# Nanobody designs against a Janthinobacterium I9 domain protein

The target was an inhibitor I9 domain-containing protein from an unclassified Janthinobacterium, and the sequence used may be one domain of it. The binding site combined a largely hydrophobic patch of strands with neighbouring loops and helices.

Target: MQIASAERHAYIVLLAEPPLASYTVQGQHLESDSEAARRYVLDLEEKQNAVLALLGNVPVQYHYTVTLNGFAALLTENEVSRLKVIPGVTQVSSATVEQVNGAAINNKQQ

Starting nanobody: QVQLQESGGGLEQPGGSLRLSCATSGVPFSRAIFGWYRQAPGKQRELVATFVEGFPPLYADFVEGRFTISRDNAKNTVYLQMNGLRPEDTAVYYCHAAPPRTGTPREVGYWGQGTQVTVSS

Folding the sequences together gives this model.
Amino acid sequence: MQIASAERHAYIVLLAEPPLASYTVQGQHLESDSEAARRYVLDLEEKQNAVLALLGNVPVQYHYTVTLNGFAALLTENEVSRLKVIPGVTQVSSATVEQVNGAAINNKQQ
Amino acid sequence: QVQLQESGGGLEQPGGSLRLSCATSGVPFSRAIFGWYRQAPGKQRELVATFVEGFPPLYADFVEGRFTISRDNAKNTVYLQMNGLRPEDTAVYYCHAAPPRTGTPREVGYWGQGTQVTVSS
């Protein structure tokens, strides 16, 4: 079937909650190896998984909780459009055209 | 033995420029997620820019096109070019590297010691 091919591309999806690196309690950042930090990471992952569940069974490449809060997944254009209207999704960015191993986006004139 | 060493901070006038560097060792540089954060006194540490291999750089809204994150793979170094500096950019700037997750929430990433950026008239 060739109609409306559901081709998948890599996207990074950001959520509204602060990543661990930005999160504070009473003005203090959590110790990175603390039980509170581990609990917060799990809470972030739960919210990421709730968003993913609304999309169904999409291939997830990574979950990000520390530097940023979000995930990388292989998505169709339809799934991207659905994400953009989900409350708590703040950004949906596509991979660069040459997201490959090696001479990726720093492509020399060759 | 991961090490991150920031440099390039200093005192600047409004509208000036600085280039921050983050020299890394012990990090799987090609697969790591890099971020620049800043923290002003009494404020939360906030993301400035992040680089995830294979995606365009991500910037906080307050950057407004004034800063550029980049990398030099041969030197295992990440940069933050800061132009159009404003007094509100005054903060300690931190480099952060997070390796790819391995399926457990064990890895929380690594911080540098920070470099002070001060913008005053």
């Amino acid at each position: 079937m060739q109609i409306a091919s559901a081709e998948r591309h890599a996207y990074i999806v950001l959520l509204a909650e602060p990543p661990l690196a930005s999160y504070t309690v009473q003005g203090q950042h959590l110790e990175s190896d603390s039980e509170a930090a581990r609990r917060y990471v799990l809470d972030l992952e739960e919210k990421q998984n709730a968003v993913l569940a609304l999309l169904g069974n999409v291939p997830v490449q990574y979950h990000y909780t520390v530097t940023l809060n979000g995930f990388a997944a292989l998505l169709t254009e339809n799934e991207v459009s659905r994400l953009k209207v989900i409350p708590g999704v703040t950004q949906v960015s596509s991979a660069t055209v040459e997201q490959v191993n090696g001479a990726a986006i720093n492509n020399k004139q060759q | 033995q991961v090490q991150l060493q920031e440099s390039g901070g200093g005192l600047e006038q409004p509208g000036g420029s600085l280039r921050l560097s983050c020299a890394t060792s012990g990090v799987p540089f090609s697969r790591a997620i890099f971020g620049w954060y800043r923290q002003a006194p009494g404020k939360q540490r906030e993301l400035v820019a992040t680089f995830v291999e294979g995606f365009p750089p991500l910037y906080a809204d307050f950057v407004e096109g004034r800063f550029t994150i980049s990398r030099d793979n041969a030197k295992n170094t990440v940069y933050l070019q800061m132009n159009g500096l404003r007094p509100e950019d005054t903060a300690v700037y931190y480099c952060h590297a997070a390796p790819p997750r391995t399926g457990t929430p064990r890895e929380v990433g690594y911080w540098g010691q920070g470099t002070q950026v001060t913008v005053s008239s």

All structures and binding effects were computed, and none was measured. Numbering runs sequentially along each chain rather than following an antibody scheme.

At the start, the binder's CDR2 lay against target A10, I12, Y64, L68 and S94 to T96. Binder I33, Y37 and H96 surrounded target T67, while binder R45, V108 and W111 reached target H29, S32 and A21, respectively. Each design was made from the best one so far, called the working design, and compared with it. Mutations always refer to the binder.

## CDR2 and its surroundings

There was reason to expect that L58S made binding weaker. This CDR2 leucine had rested against target I12, and with serine the binder had no reliable placement. A small polar side chain probably could not cover that hydrophobic surface.

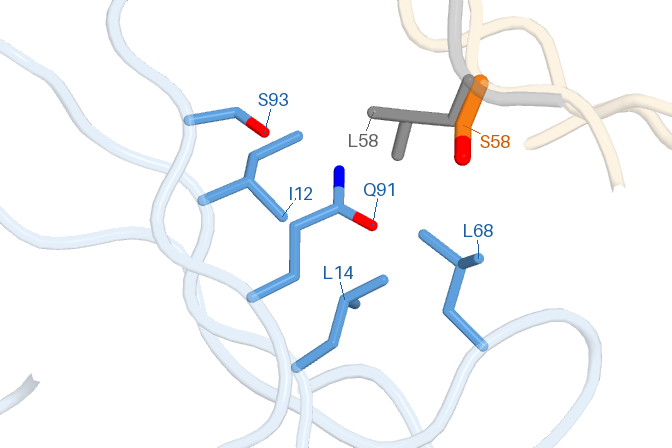
L58S near target I12, L14 and L68, with the old side chain gray, the new one orange and target residues blue. Throughout, dashed lines are the polar contacts of just the one model drawn; the text counts only contacts that most of the models share.

With F55L introduced, predicted affinity fell. The CDR2 phenylalanine had spanned target A10, Y11, I12, S94 and A95, whereas the leucine variant could not be placed with confidence. Hydrophobicity alone seemed insufficient where a broad, flat ring had fitted.

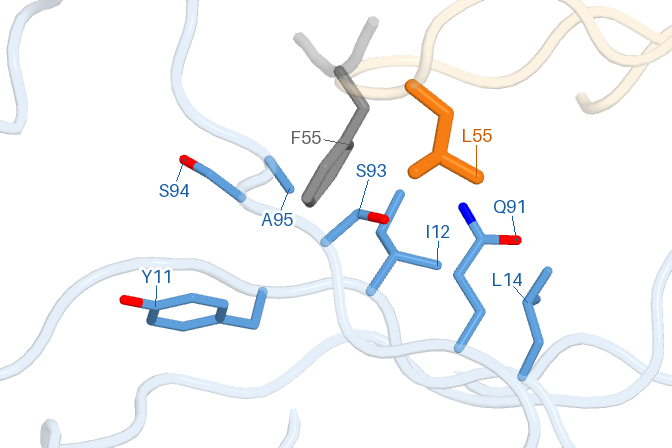
F55L beside target Y11, I12, S94 and A95.

Upon F34Y, the modelled complex formed less readily. Binder F34, in CDR1, had only grazed target T67, yet the variant's binding geometry became uncertain. The added hydroxyl may have disturbed the nanobody's own packing, since so marginal a contact explained little.

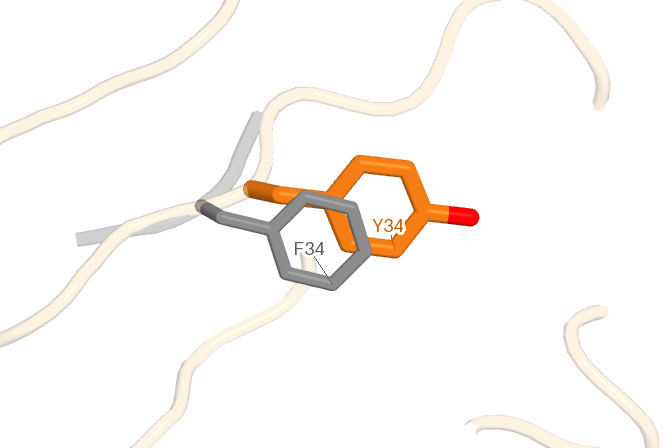
F34Y, with no target residue close enough to show.

When E53D was introduced, the predicted complex was essentially no different. Neither acid held a lasting target contact from this CDR2 position, so shortening the side chain apparently cost little. The working design kept glutamate.

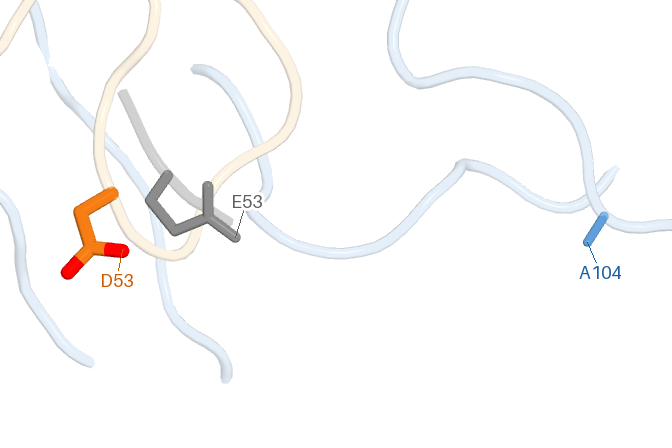
E53D with target A104.

T50D+L58F was expected to make binding weaker. In CDR2, T50 had touched target L68 and L58 had touched target I12, but the double mutant had no dependable pose. A charge beside leucine and a bulkier ring beside isoleucine were both plausible liabilities, and their effects could not be separated.

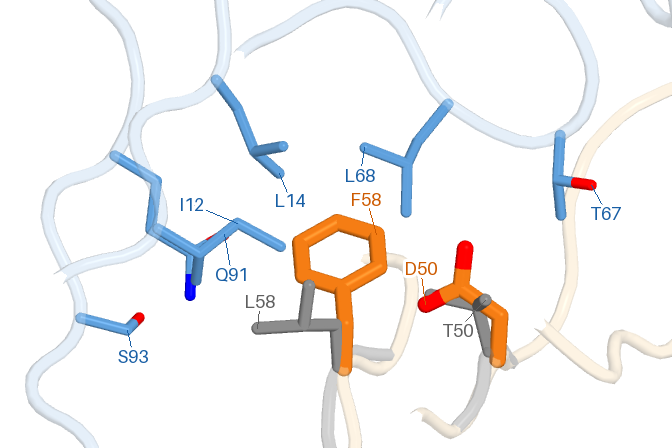
T50D+L58F laid onto the earlier pose, near target I12, L14, T67 and L68.

## CDR3 and the neighbouring loops

With R31Y+T102P introduced, computed affinity rose, and this became the working design. Neither CDR1 position 31 nor CDR3 position 102 engaged the target consistently, before or after. Proline may have stiffened CDR3, but the contacts offered no explanation and neither mutation was tested alone.

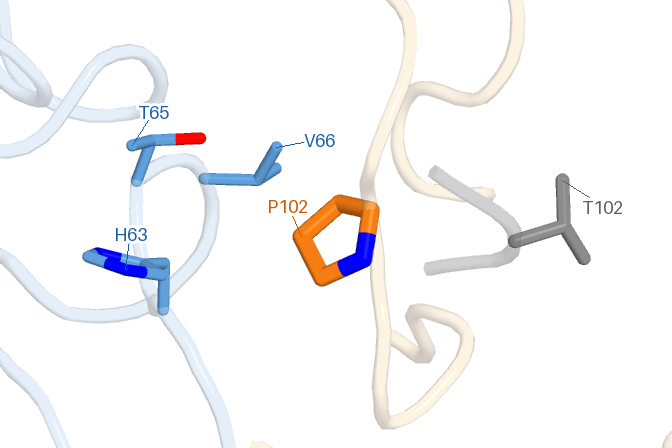
T102P near target H63, T65 and V66, with the old binder laid onto the new pose.

Upon P100Q, the complex was predicted to form less readily. The CDR3 proline had brushed target Y62 and Y64, while glutamine found no stable partner. Elsewhere, binder R45 gained a backbone hydrogen bond with target S22, and binder Q44 left target T24. Proline's ring may have helped both to shape the loop and to meet the tyrosines.

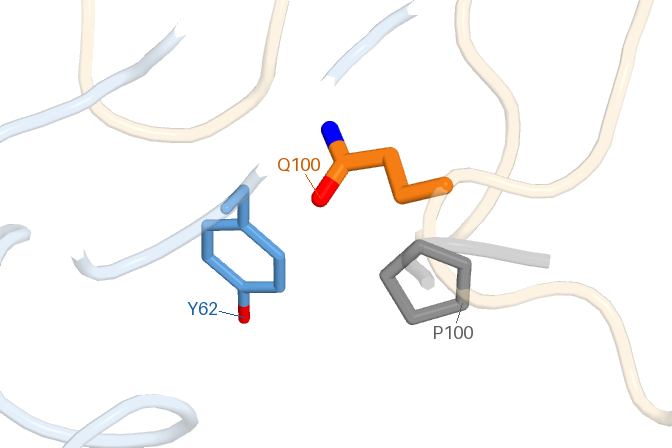
P100Q beside target Y62.

When F55Y+A98L was introduced, the modelled complex was much weaker. F55 had filled a patch including target A10, I12, A72 and A95, and A98 in CDR3 had sat against target V66. No convincing pose remained. Burying a hydroxyl at 55 or crowding the interface at 98 could each have been responsible.

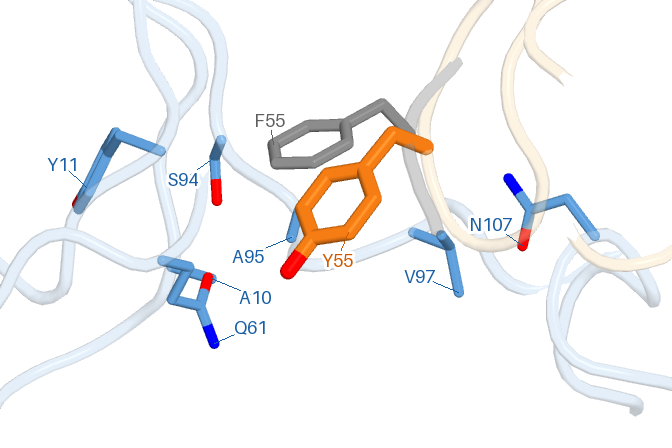
F55Y laid onto the earlier pose, near target A10, Y11, S94 and A95.

There was reason to expect that P99V made binding much stronger, and it joined the working design. Neither residue at this CDR3 position held a target contact, but the pose shifted. Binder H96 gave up its packing and hydrogen bond with target T67 and settled against target A21. Binder R101 gained a salt bridge to target D33, and the backbone of binder G109 hydrogen-bonded to target S32. Removing proline's backbone constraint probably let the loop reach these partners.

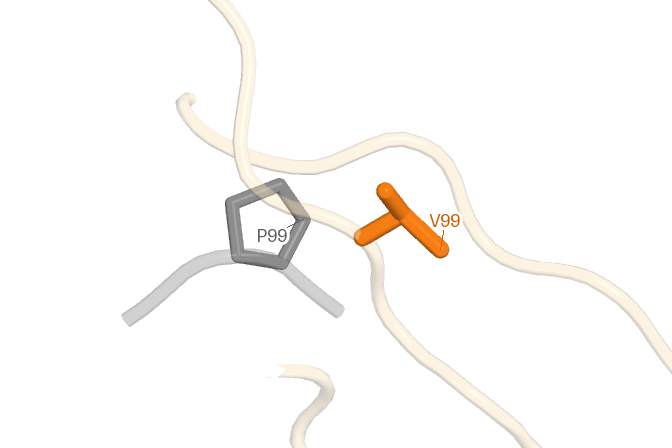
P99V, with no target residue near enough to draw.

## Around target T67

With I33V introduced, predicted affinity fell sharply. The CDR1 isoleucine now only skimmed target T67, whereas valine packed against both Y64 and T67. However, the pose moved, and CDR3 lost its salt bridge to target D33 and hydrogen bond to target S32. Isoleucine's extra carbon may have helped seat the binder, which mattered more than closer local packing.

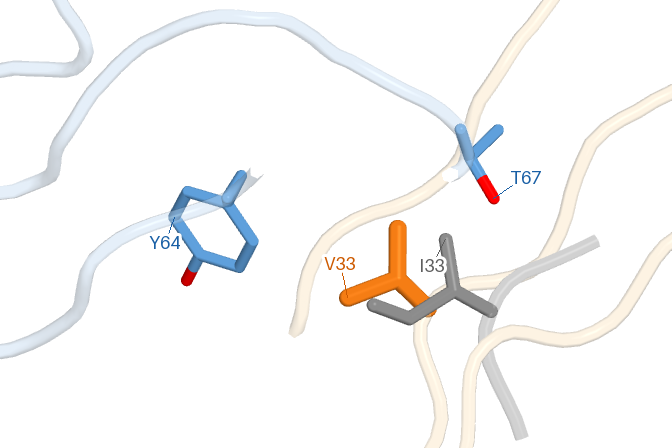
I33V beside target Y64 and T67.

Upon T50N, the modelled complex formed far less readily. Threonine had lightly touched target T67 and L68, and asparagine instead hydrogen-bonded to the T67 backbone. In the shifted pose, binder Y37 lost its own bond to that backbone, and binder V52 left target I12 and Y64. New packing by binder Y31, I33 and F55 did not compensate. As with the earlier aspartate, a more polar group seemed ill suited here.

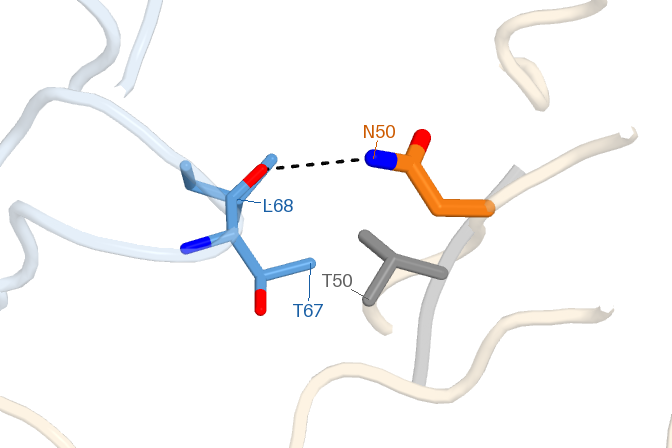
T50N beside target T67 and L68.

## The edges of the interface

When P56I+T104Q was introduced, the predicted complex was much weaker. P56 in CDR2 had rested on target V97, while I56 made backbone hydrogen bonds with target S93 and S94. Binder G54 also bonded to target T96, but F55 lost target A72. Position 104 in CDR3 had no persistent contact either way. The new bonds may have come at the expense of the ring's fit, although neither mutation was isolated.

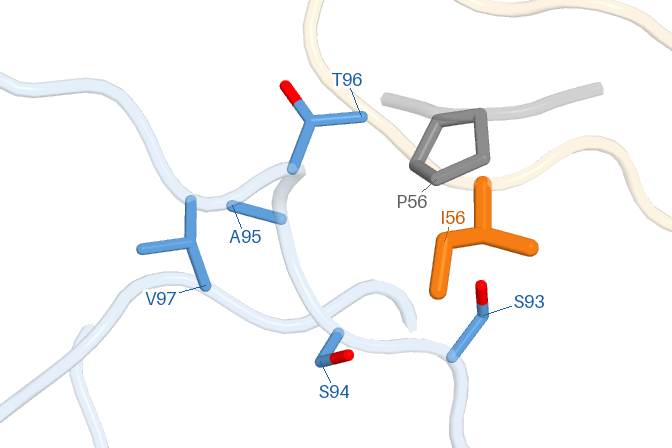
P56I beside target S93 to V97.

R106M+G109D, both in CDR3, was expected to make binding much weaker. Methionine reached target S32 and V41, where arginine had held no regular contact. Aspartate replaced glycine's backbone bond to target S32 with another hydrogen bond and touched target V66. The pose shifted, gaining hydrogen bonds to target T65, T67 and T96 but losing the D33 salt bridge and packing on A21 and A72. Those losses apparently outweighed the gains.

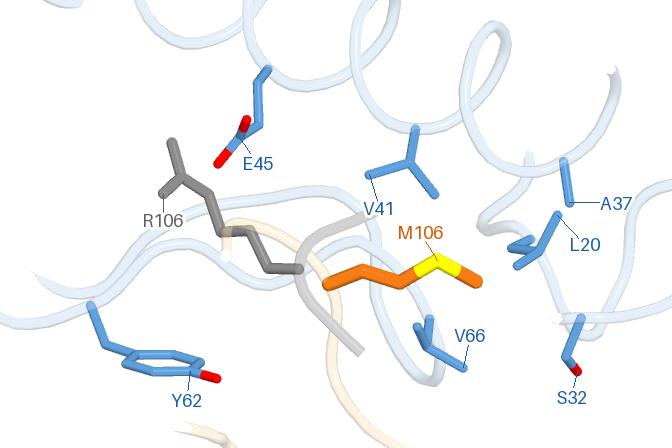
R106M near target S32, V41 and V66.

With L58S introduced again, now in the newer working design, computed affinity fell. Serine kept no target contact in place of leucine's packing on target I12, and the binder adopted a different pose. This supported the need for a hydrophobic side chain at 58.

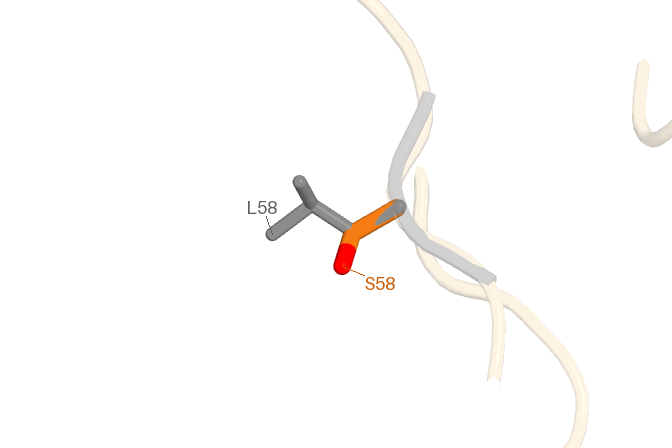
L58S with the old binder laid onto the new pose and no target residue in range.

Upon P28T, the complex was predicted to form far less readily. Neither CDR1 residue had a sustained target contact. Binder R106 gained packing on target V41, while binder L58 lost target I12. Proline may have supported the loop's shape, but the contacts did not explain the size of the drop.

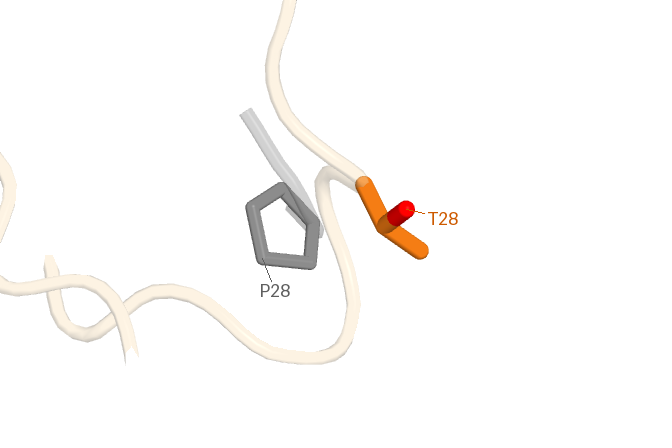
P28T, with no target residue close enough to draw.

## The I12 patch and the S32 loop

When V52P was introduced, the modelled complex was tighter, and this became the working design. Proline kept valine's packing against target I12 and Y64. Binder R106 gained target V66, while binder Y37 stopped packing against target T67. The ring plausibly steadied CDR2 while still offering a compact hydrophobic surface.

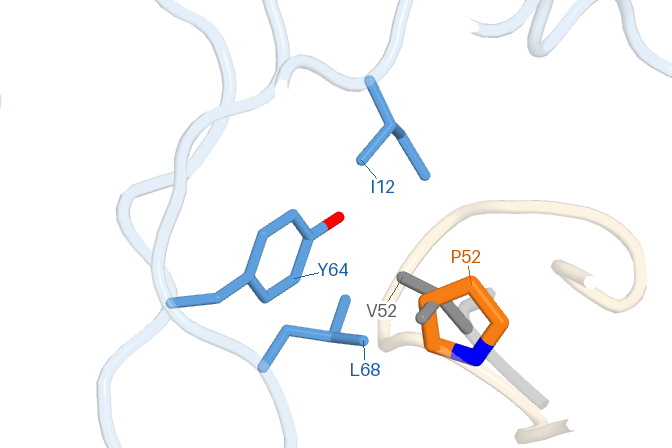
V52P near target I12, Y64 and L68.

There was reason to expect that I33V+E107Q made binding much weaker. Position 33 stayed against target T67, and CDR3 position 107 still only grazed target S32 and V66. Binder R106 lost target V66, while Y37 regained packing on target T67. These modest changes explained little. I33V had been costly alone and was the likelier cause, but removing the charge at 107 could have contributed.

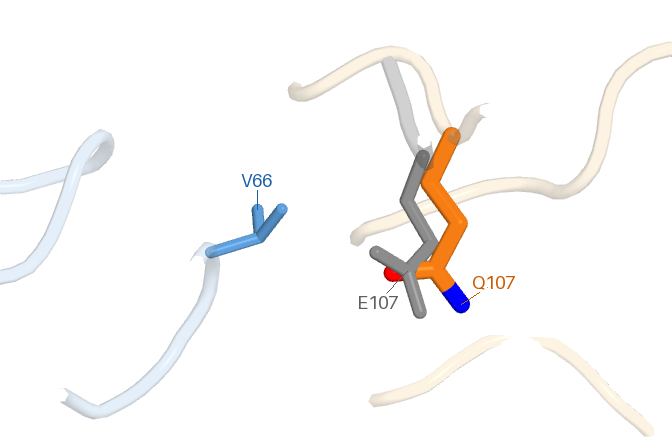
E107Q beside target V66.

With G109A introduced, predicted affinity fell. Glycine's backbone hydrogen bond to target S32 gave way to faint contacts with S32 and V66. The pose shifted, and although the framework gained contacts with target A21, T24 and H29, CDR2 lost contacts with target Y62 and Y64. Together with the earlier aspartate variant, this suggested that the loop had little tolerance for a side chain at 109.

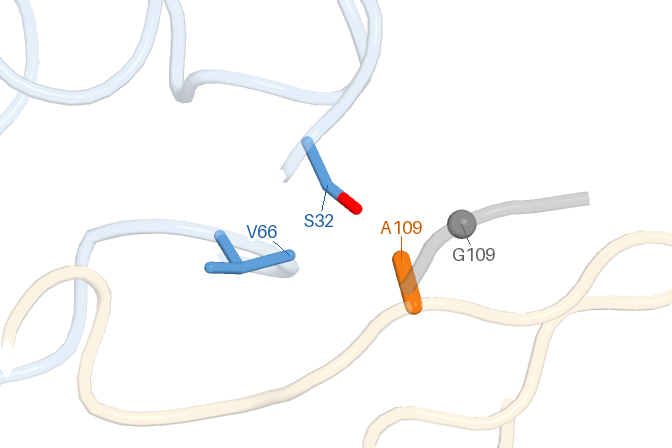
G109A beside target S32 and V66.

## What the target wants

The best design carried R31Y+V52P+P99V+T102P. It was predicted to bind far better than the starting nanobody, with a confidently modelled interface.

Final nanobody: QVQLQESGGGLEQPGGSLRLSCATSGVPFSYAIFGWYRQAPGKQRELVATFPEGFPPLYADFVEGRFTISRDNAKNTVYLQMNGLRPEDTAVYYCHAAVPRPGTPREVGYWGQGTQVTVSS

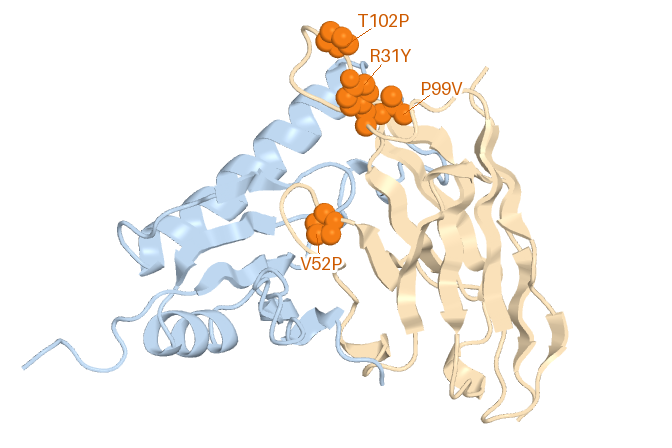
The final complex, with the target pale blue, the binder pale orange and side chains that differ from the start shown as orange spheres.

The predictions favored hydrophobic CDR2 side chains fitted around target I12. That meant phenylalanine at 55 against target A10, I12, Y62, A72 and A95, leucine at 58 against I12, L14 and L68, and a compact proline at 52 against I12 and Y64. At the target's T67 and L68, they favored isoleucine at 33 and threonine at 50, with binder Y37 hydrogen-bonding to the T67 backbone.

On the other side, the preferred arrangement kept glycine at 109, its backbone bonded to target S32. Binder R106 lay along target R38, V41 and V66, and binder H96 and W111 met target A21. Away from close contact, the predictions favored valine at 99 and proline at 28 and 100, so rigidity had to be judged position by position.

They disfavored smaller side chains at 33, 55 and 58, more polar ones at 50, and added bulk at 109. New hydrogen bonds repeatedly accompanied weaker predicted binding when established contacts were lost, so the modelled target rewarded changes that kept both CDR2 and CDR3 seated.